# Side-chain changes in a minibinder against 2-phosphosulfolactate phosphatase

The binder covers a largely nonpolar surface of 2-phosphosulfolactate phosphatase from Actinomycetes, where several helices meet a short strand. Alanine, valine, leucine and phenylalanine make up much of this patch, with charged and polar residues around it. The binder has 71 residues and meets the target with three helices.

Target sequence: MQQAGYQVRFGFGVEGLRACASDADIIIWVDALPTPTPTPMPTPTMIDDRFAHLVSAAPALATLISANLPTSRVAAQWVLDHQTNVNRRLAIAVIAASPVYAVDDFLAAGSVIDALSELGLDATSPEAAAAEAAYRGLKNAVAHVMSASVAGREIAPERARLRVDTDATVADVVVIRDVRS

Starting binder sequence: HRRRRRRFDDLDDDDDDDGDDDRENLKRLIRFFEAFLKRLDKEGDSENSENMKEVLRNMIEILKDLRDENQ

The predicted pose of the binder on its target:
Amino acid sequence: MQQAGYQVRFGFGVEGLRACASDADIIIWVDALPTPTPTPMPTPTMIDDRFAHLVSAAPALATLISANLPTSRVAAQWVLDHQTNVNRRLAIAVIAASPVYAVDDFLAAGSVIDALSELGLDATSPEAAAAEAAYRGLKNAVAHVMSASVAGREIAPERARLRVDTDATVADVVVIRDVRS
Amino acid sequence: HRRRRRRFDDLDDDDDDDGDDDRENLKRLIRFFEAFLKRLDKEGDSENSENMKEVLRNMIEILKDLRDENQ
Repeated sequence: MQQAGYQVRFGFGVEGLRACASDADIIIWVDALPTPTPTPMPTPTMIDDRFAHLVSAAPALATLISANLPTSRVAAQWVLDHQTNVNRRLAIAVIAASPVYAVDDFLAAGSVIDALSELGLDATSPEAAAAEAAYRGLKNAVAHVMSASVAGREIAPERARLRVDTDATVADVVVIRDVRS
Repeated sequence: HRRRRRRFDDLDDDDDDDGDDDRENLKRLIRFFEAFLKRLDKEGDSENSENMKEVLRNMIEILKDLRDENQ
């Protein structure tokens, strides 16, 4: 398993989960540009297609949350609160969700990792450090870079969605599965 | 007065200088990603590495475009 000695790890998609998250306590699934409303779970026999590969591939004992660029700081705070509640050091895998706009998800994951580091969860793997460095190096240009990427999806980017949301709270964090609550 | 959690020198400076600091920071980041990409190619990694390499190539291209716009 890659990155095993690091508290904060990084990978892409299901391959990233398999590469670095088999013993992770928390997996943060990062999709750069948010939907403000989580996709409702359909009937009990169906799995939300957005999270289907995550749920099927993730370790059974891992807590799963979703984050994006606006919620990156509060997702980090949620993780710290969770670690405090369970009273032990947790392994955290930050996973960029979308292969189509991998640069956007890489930058949003970098924002999450930067926020984790700010809170003291800073034992980052080289892969996680690369995402953090990308975010920090492009911090003032993130909205420009993501805006150019989003234009091909026919959605005019809402400017609030291209930056950290200072009004967000931990209640805005999408919890897909909480193993230890 | 730099914090230990920072990976790069001066990426969040006071903004009291012109584009020379931004251009130097872009050059550092390009070198960092090029070295990382070379390491991944050398290791022949079959796990997660293809997506990482693709994103690093795209990031390098974006950074070079930004560097050249600052000339």

All structures and all shifts in binding are computed, and none has been checked by experiment. Each mutant is built on and compared with the baseline, the best design up to that point. The changes are always in the binder.

## 1. Asparagine 51 to aspartate

Changing asparagine 51 to aspartate, in the third helix, is predicted to destabilize the complex. Both side chains rest against target Phe12, but binder Asn48 loses its contact with target Ala19. A negative charge probably sits poorly beside an aromatic ring and near the target's acidic Glu15. The starting design remains the baseline.

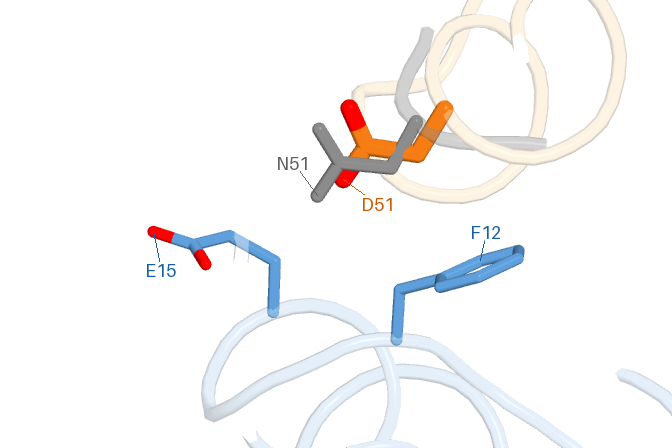
Asparagine 51 to aspartate near target Phe12 and Glu15, with the old side chain in gray, the new one in orange and target residues in blue. Here and below, any dashes link polar atoms that lie close in one sampled model; the text follows the consensus of the predictions, so the two can differ.

## 2. Glutamate 47 to aspartate, methionine 52 to isoleucine, valine 55 to leucine

With these three changes in the third helix, the mutant is expected to be a much weaker binder. It cannot be placed reliably on the target. In the baseline, Glu47 has no lasting contact, Met52 reaches target Phe10, Phe12, Phe106 and Glu127, and Val55 fits against target Phe12, Ala102 and Phe106. Branched isoleucine or longer leucine may fit this aromatic cluster badly, although the effects cannot be separated. All three changes are dropped.

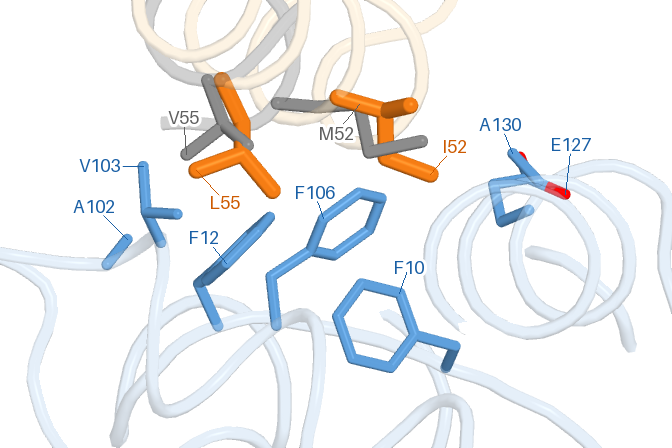
Methionine 52 to isoleucine and valine 55 to leucine, with target residues including Phe10, Phe12, Ala102 and Phe106.

## 3. Aspartate 12 to leucine

Aspartate 12 to leucine, in the first helix, is predicted to stabilize the complex. The aspartate forms a salt bridge with target Arg136, whereas the leucine makes no consistent contact, so the contacts do not explain the gain. Leucine favors helices more than aspartate does and may steady this very acidic stretch. The mutant becomes the baseline.

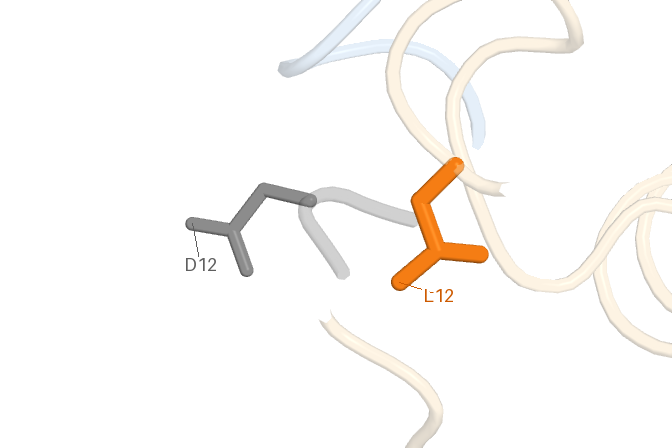
Aspartate 12 to leucine, with the old binder overlaid on the new pose and no target residue near enough to draw.

## 4. Phenylalanine 33 to histidine

A large destabilization of the complex is predicted for phenylalanine 33 to histidine, in the second helix. The phenylalanine lies over target Ala130 and Ala134. Histidine touches Ala133 and Ala134 and hydrogen bonds to the backbone of Ala130, and the binder shifts position. The new bond apparently cannot make up for putting a polar ring on a nonpolar helix face. Phe33 stays.

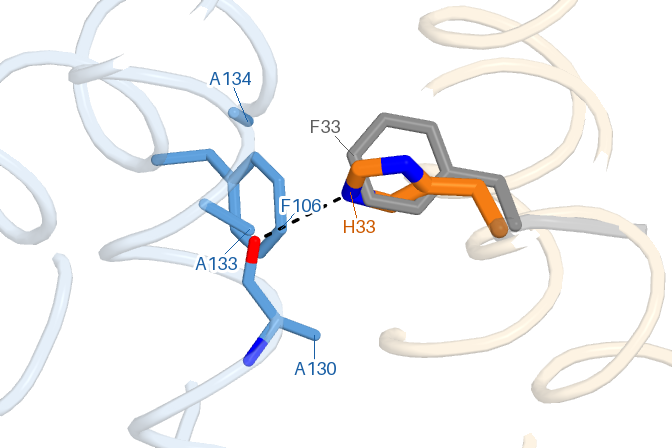
Phenylalanine 33 to histidine beside target Phe106, Ala130, Ala133 and Ala134.

## 5. Serine 46 to histidine

Serine 46 to histidine, in the loop before the third helix, is expected to give a weaker binder. The serine hydrogen bonds to target Gln2, which histidine only grazes, and binder Asn48 loses contact with target Gly16. The bulky ring may disturb how the start of the helix is seated. The baseline is unchanged.

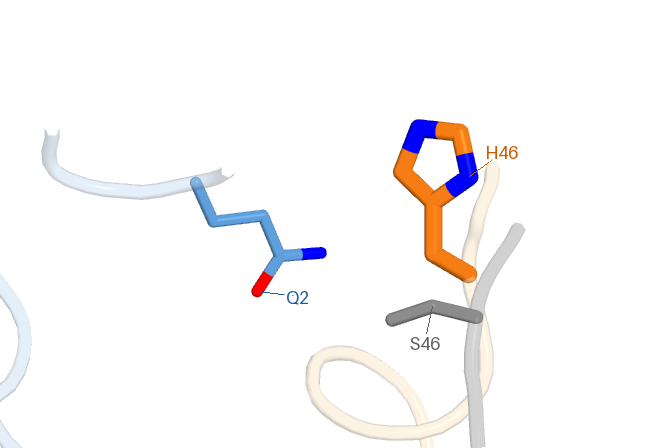
Serine 46 to histidine next to target Gln2.

## 6. Leucine 26 to methionine, valine 55 to leucine, glutamate 69 to arginine

Together, these changes are predicted to destabilize the complex greatly. No dependable binding arrangement emerges. In the baseline, Leu26 in the second helix only brushes target Leu138, and Glu69 near the end of the third only brushes target His144. Val55 is the most engaged of the three, and leucine there is shared with mutant 2, which makes it a suspect without proving it the cause. None of the changes is kept.

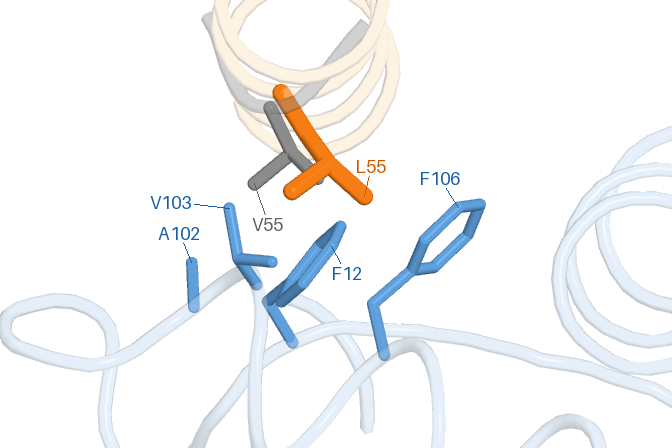
Valine 55 to leucine among target Phe12, Ala102, Val103 and Phe106.

## 7. Valine 55 to alanine

Valine 55 to alanine alone is expected to make a far weaker binder. Again the complex has no trustworthy model. Alanine lacks the two methyl groups that help valine fill the space between target Phe12, Ala102 and Phe106, and probably leaves a cavity. Taken with the leucine mutants, this suggests a site closely matched to valine, which is retained.

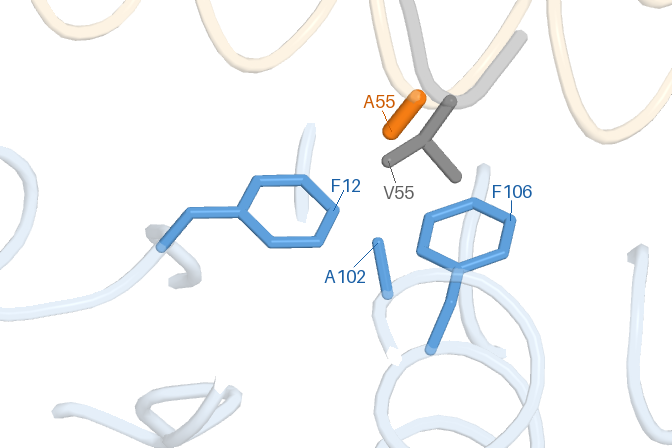
Valine 55 to alanine facing target Phe12, Ala102 and Phe106.

## 8. Phenylalanine 33 to aspartate

Phenylalanine 33 to aspartate is predicted to destabilize the complex severely. The contacts with target Ala130 and Ala134 disappear, and binder Phe8 takes over from Phe32 in touching target Ala133. As with histidine, a polar group seems a poor substitute for a large hydrophobic ring over these alanines. The change is discarded.

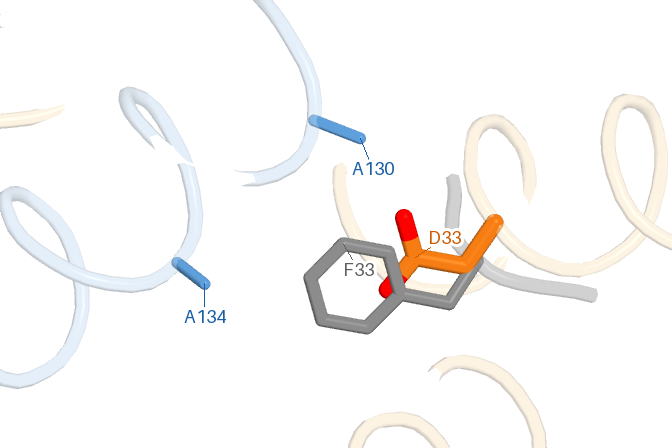
Phenylalanine 33 to aspartate opposite target Ala130 and Ala134.

## 9. Leucine 56 to phenylalanine

The leucine 56 to phenylalanine mutant is expected to be a much weaker binder. Its position on the target is uncertain. Leu56, in the third helix, makes only glancing contact with target Phe106, so lost contact hardly accounts for the result. The larger ring may crowd the interface or the binder's own helices. Leu56 is kept.

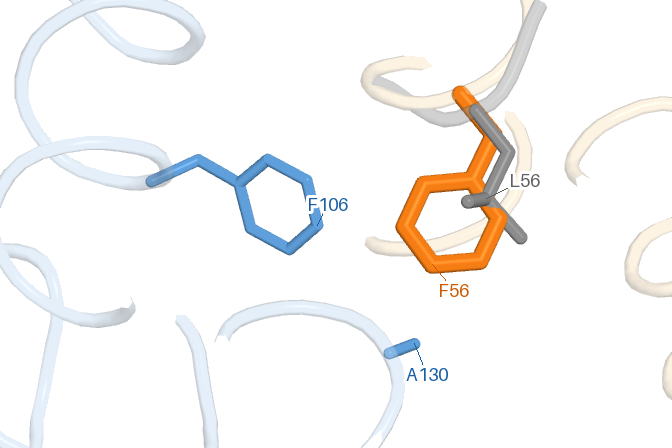
Leucine 56 to phenylalanine near target Phe106 and Ala130.

## 10. Leucine 26 to methionine, leucine 29 to tyrosine, leucine 66 to valine

This combination is predicted to destabilize the complex substantially. Leu29, in the second helix, covers target Ala133 and Gly137, while tyrosine keeps only Gly137. Position 26 trades a faint contact with target Leu138 for one with Ala141. In the third helix, Val66 settles against target His144, which Leu66 merely skims along with Leu138 and Val145.

Binder Phe32 also loses target Ala130, and binder Asn48 loses target Gln2 and Gly16. Tyrosine may be too bulky for so close an approach between helices, but no change is isolated here. The baseline stands.

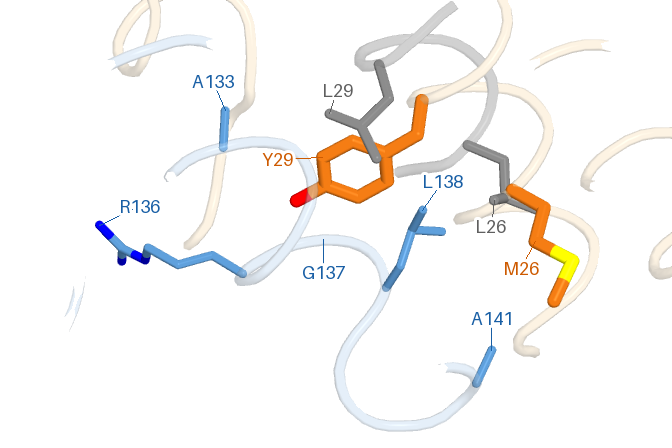
Leucine 29 to tyrosine and leucine 26 to methionine along target Ala133, Arg136, Gly137, Leu138 and Ala141.

## 11. Asparagine 48 to threonine

A weaker binder is expected from asparagine 48 to threonine, early in the third helix. The asparagine hydrogen bonds to target Gln2 and the backbone of target Phe12, and rests against Gly16 and Ala19. Threonine keeps Gln2 and Ala19 and exchanges Gly16 for Glu15, but loses the backbone bond, probably because it is too short. Asn48 remains.

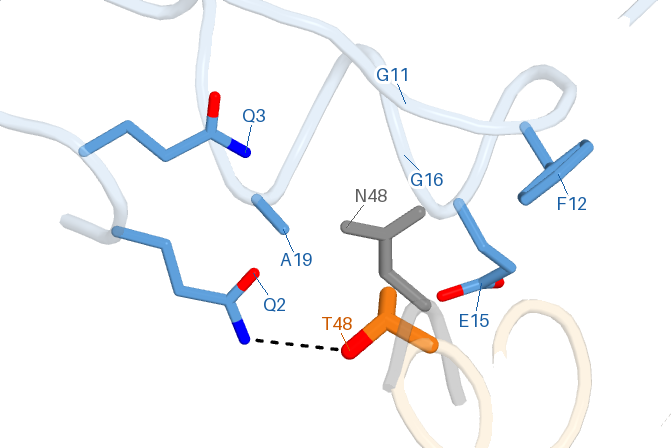
Asparagine 48 to threonine, with target residues including Gln2, Phe12, Glu15, Gly16 and Ala19.

## 12. Aspartate 9 to valine

Aspartate 9 to valine, in the first helix, is predicted to stabilize the complex. The aspartate has no persistent partner. Valine nestles against target Glu132, Ala133 and Arg136, and its backbone hydrogen bonds to Arg136. Binder Arg7 gains a salt bridge with target Glu132, and binder Phe8 contacts target Ala133. Removing a negative charge near Glu132 and adding nonpolar surface plausibly lets this helix settle onto the target. Val9 joins Leu12 in the baseline.

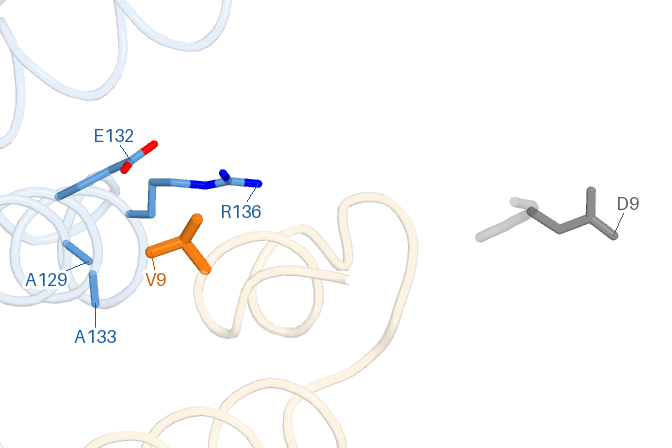
Aspartate 9 to valine near target Ala129, Glu132, Ala133 and Arg136, with the old binder overlaid on the new pose.

## 13. Aspartate 10 to arginine, leucine 26 to histidine, asparagine 51 to phenylalanine

The mutant carrying these changes is expected to be a stronger binder. Phe51 keeps the contact with target Phe12 and extends to Glu15 and Pro99. His26 hydrogen bonds to the backbone of target Gly137, where Leu26 has no regular contact in the baseline. Arg10 gives up the aspartate's salt bridge with target Arg136 and finds no replacement.

Elsewhere, binder Asn58 gains target Val103, while the binder's Arg7, Phe32 and Asn48 lose their links to target Glu132, Ala133 and Gln2, respectively. Aromatic coverage at position 51 would fit the poor result for aspartate there, and the His26 bond may help too, but credit cannot be divided. All three changes enter the baseline.

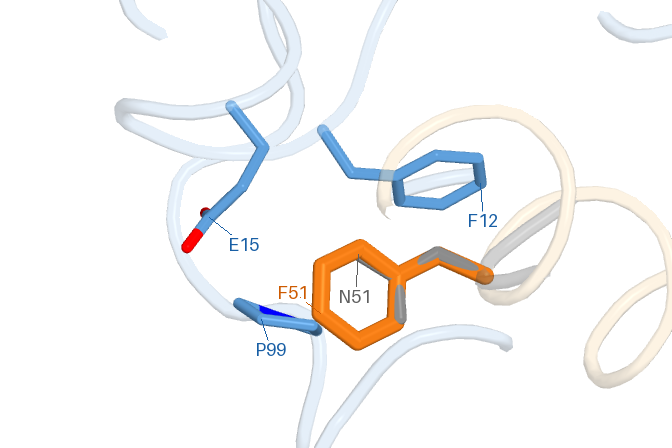
Asparagine 51 to phenylalanine beside target Phe12, Glu15 and Pro99.

## 14. Arginine 2 to asparagine, arginine 6 to glutamine, leucine 40 to phenylalanine

These changes are jointly predicted to destabilize the complex. The old side chains contribute little, with only Arg6 lightly touching target Thr124. In the N-terminal loop, Asn2 now meets target Tyr6, and Gln6 hydrogen bonds to target Thr124 and the backbone of Asp122. In the second helix, Phe40 reaches target Glu127.

Binder Asp22, Phe32 and Met59 also gain target Asn140, Ala133 and Leu107, respectively, while binder Asn58 loses target Val103. These mostly added contacts do not explain the outcome, though removing positive charge near acidic target residues might matter. The changes are not adopted.

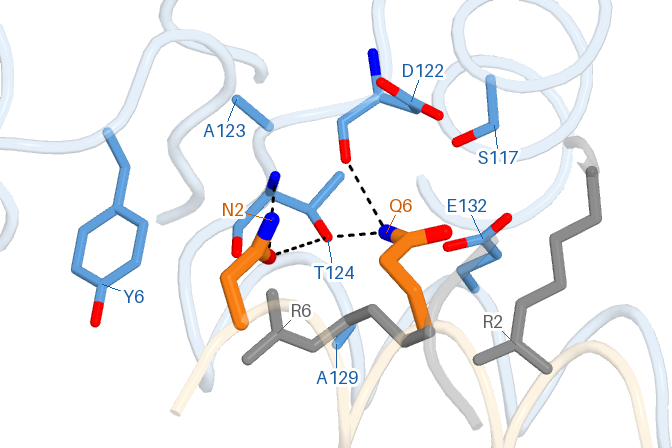
Arginine 6 to glutamine and arginine 2 to asparagine, with target residues including Tyr6, Asp122, Thr124 and Glu132.

## 15. Serine 46 to threonine

Serine 46 to threonine is predicted to leave the stability of the complex about the same. In this baseline the serine only grazes target Gln2, as does the threonine. The loop appears to tolerate a small hydroxyl side chain better than histidine. Ser46 is retained.

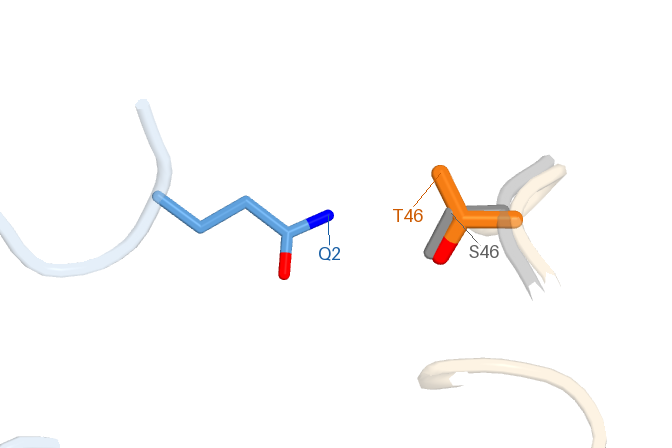
Serine 46 to threonine next to target Gln2.

## Final design and what the target favors

The best design is mutant 13, which differs from the start by Val9, Arg10, Leu12, His26 and Phe51. It is expected to be a much stronger binder than the starting design, and its interface is modelled with confidence.

Final binder sequence: HRRRRRRFVRLLDDDDDDGDDDRENHKRLIRFFEAFLKRLDKEGDSENSEFMKEVLRNMIEILKDLRDENQ

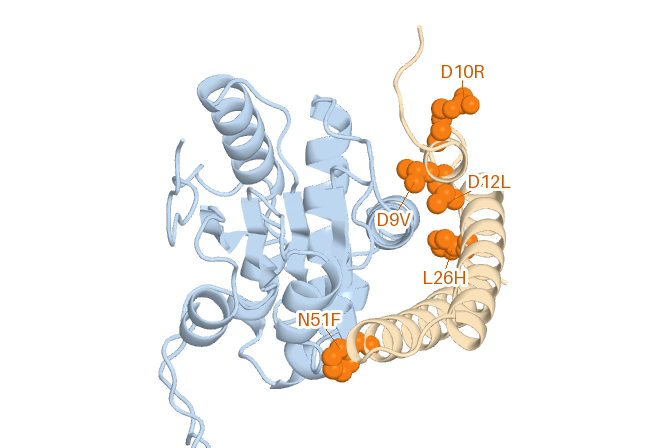
The whole final complex, with the target in pale blue, the binder in pale orange and side chains that differ from the start as orange spheres.

The predictions favor a closely fitted hydrophobic core. In the binder's third helix, Met52 and Val55 engage target Phe12 and Phe106, while Met59, Ile62 and Leu63 extend the interface across target Val103, Leu138 and Val145. In the second helix, Leu29, Phe32, Phe33 and Phe36 cover the alanine-rich target helix from Pro126 to Ala134. Valine is preferred at position 55, leucine at 56 and a large nonpolar ring at 33.

At the edges, the predictions favor nonpolar residues over aspartate at binder positions 9 and 12. In the final model, Val9 lies against target Glu132 and Arg136, Leu12 touches target Ala133, and binder Asp13 supplies a salt bridge to Arg136. Asn48 is favored, probably for its bond to the target backbone, and position 46 suits a small hydroxyl side chain. Phe51 and His26 are supported only as a group with Arg10.

The changes to avoid are polar residues at 33, a smaller and possibly a larger side chain at 55, added bulk at 56 and negative charge at 51. Extra peripheral contacts alone do not guarantee stronger predicted binding.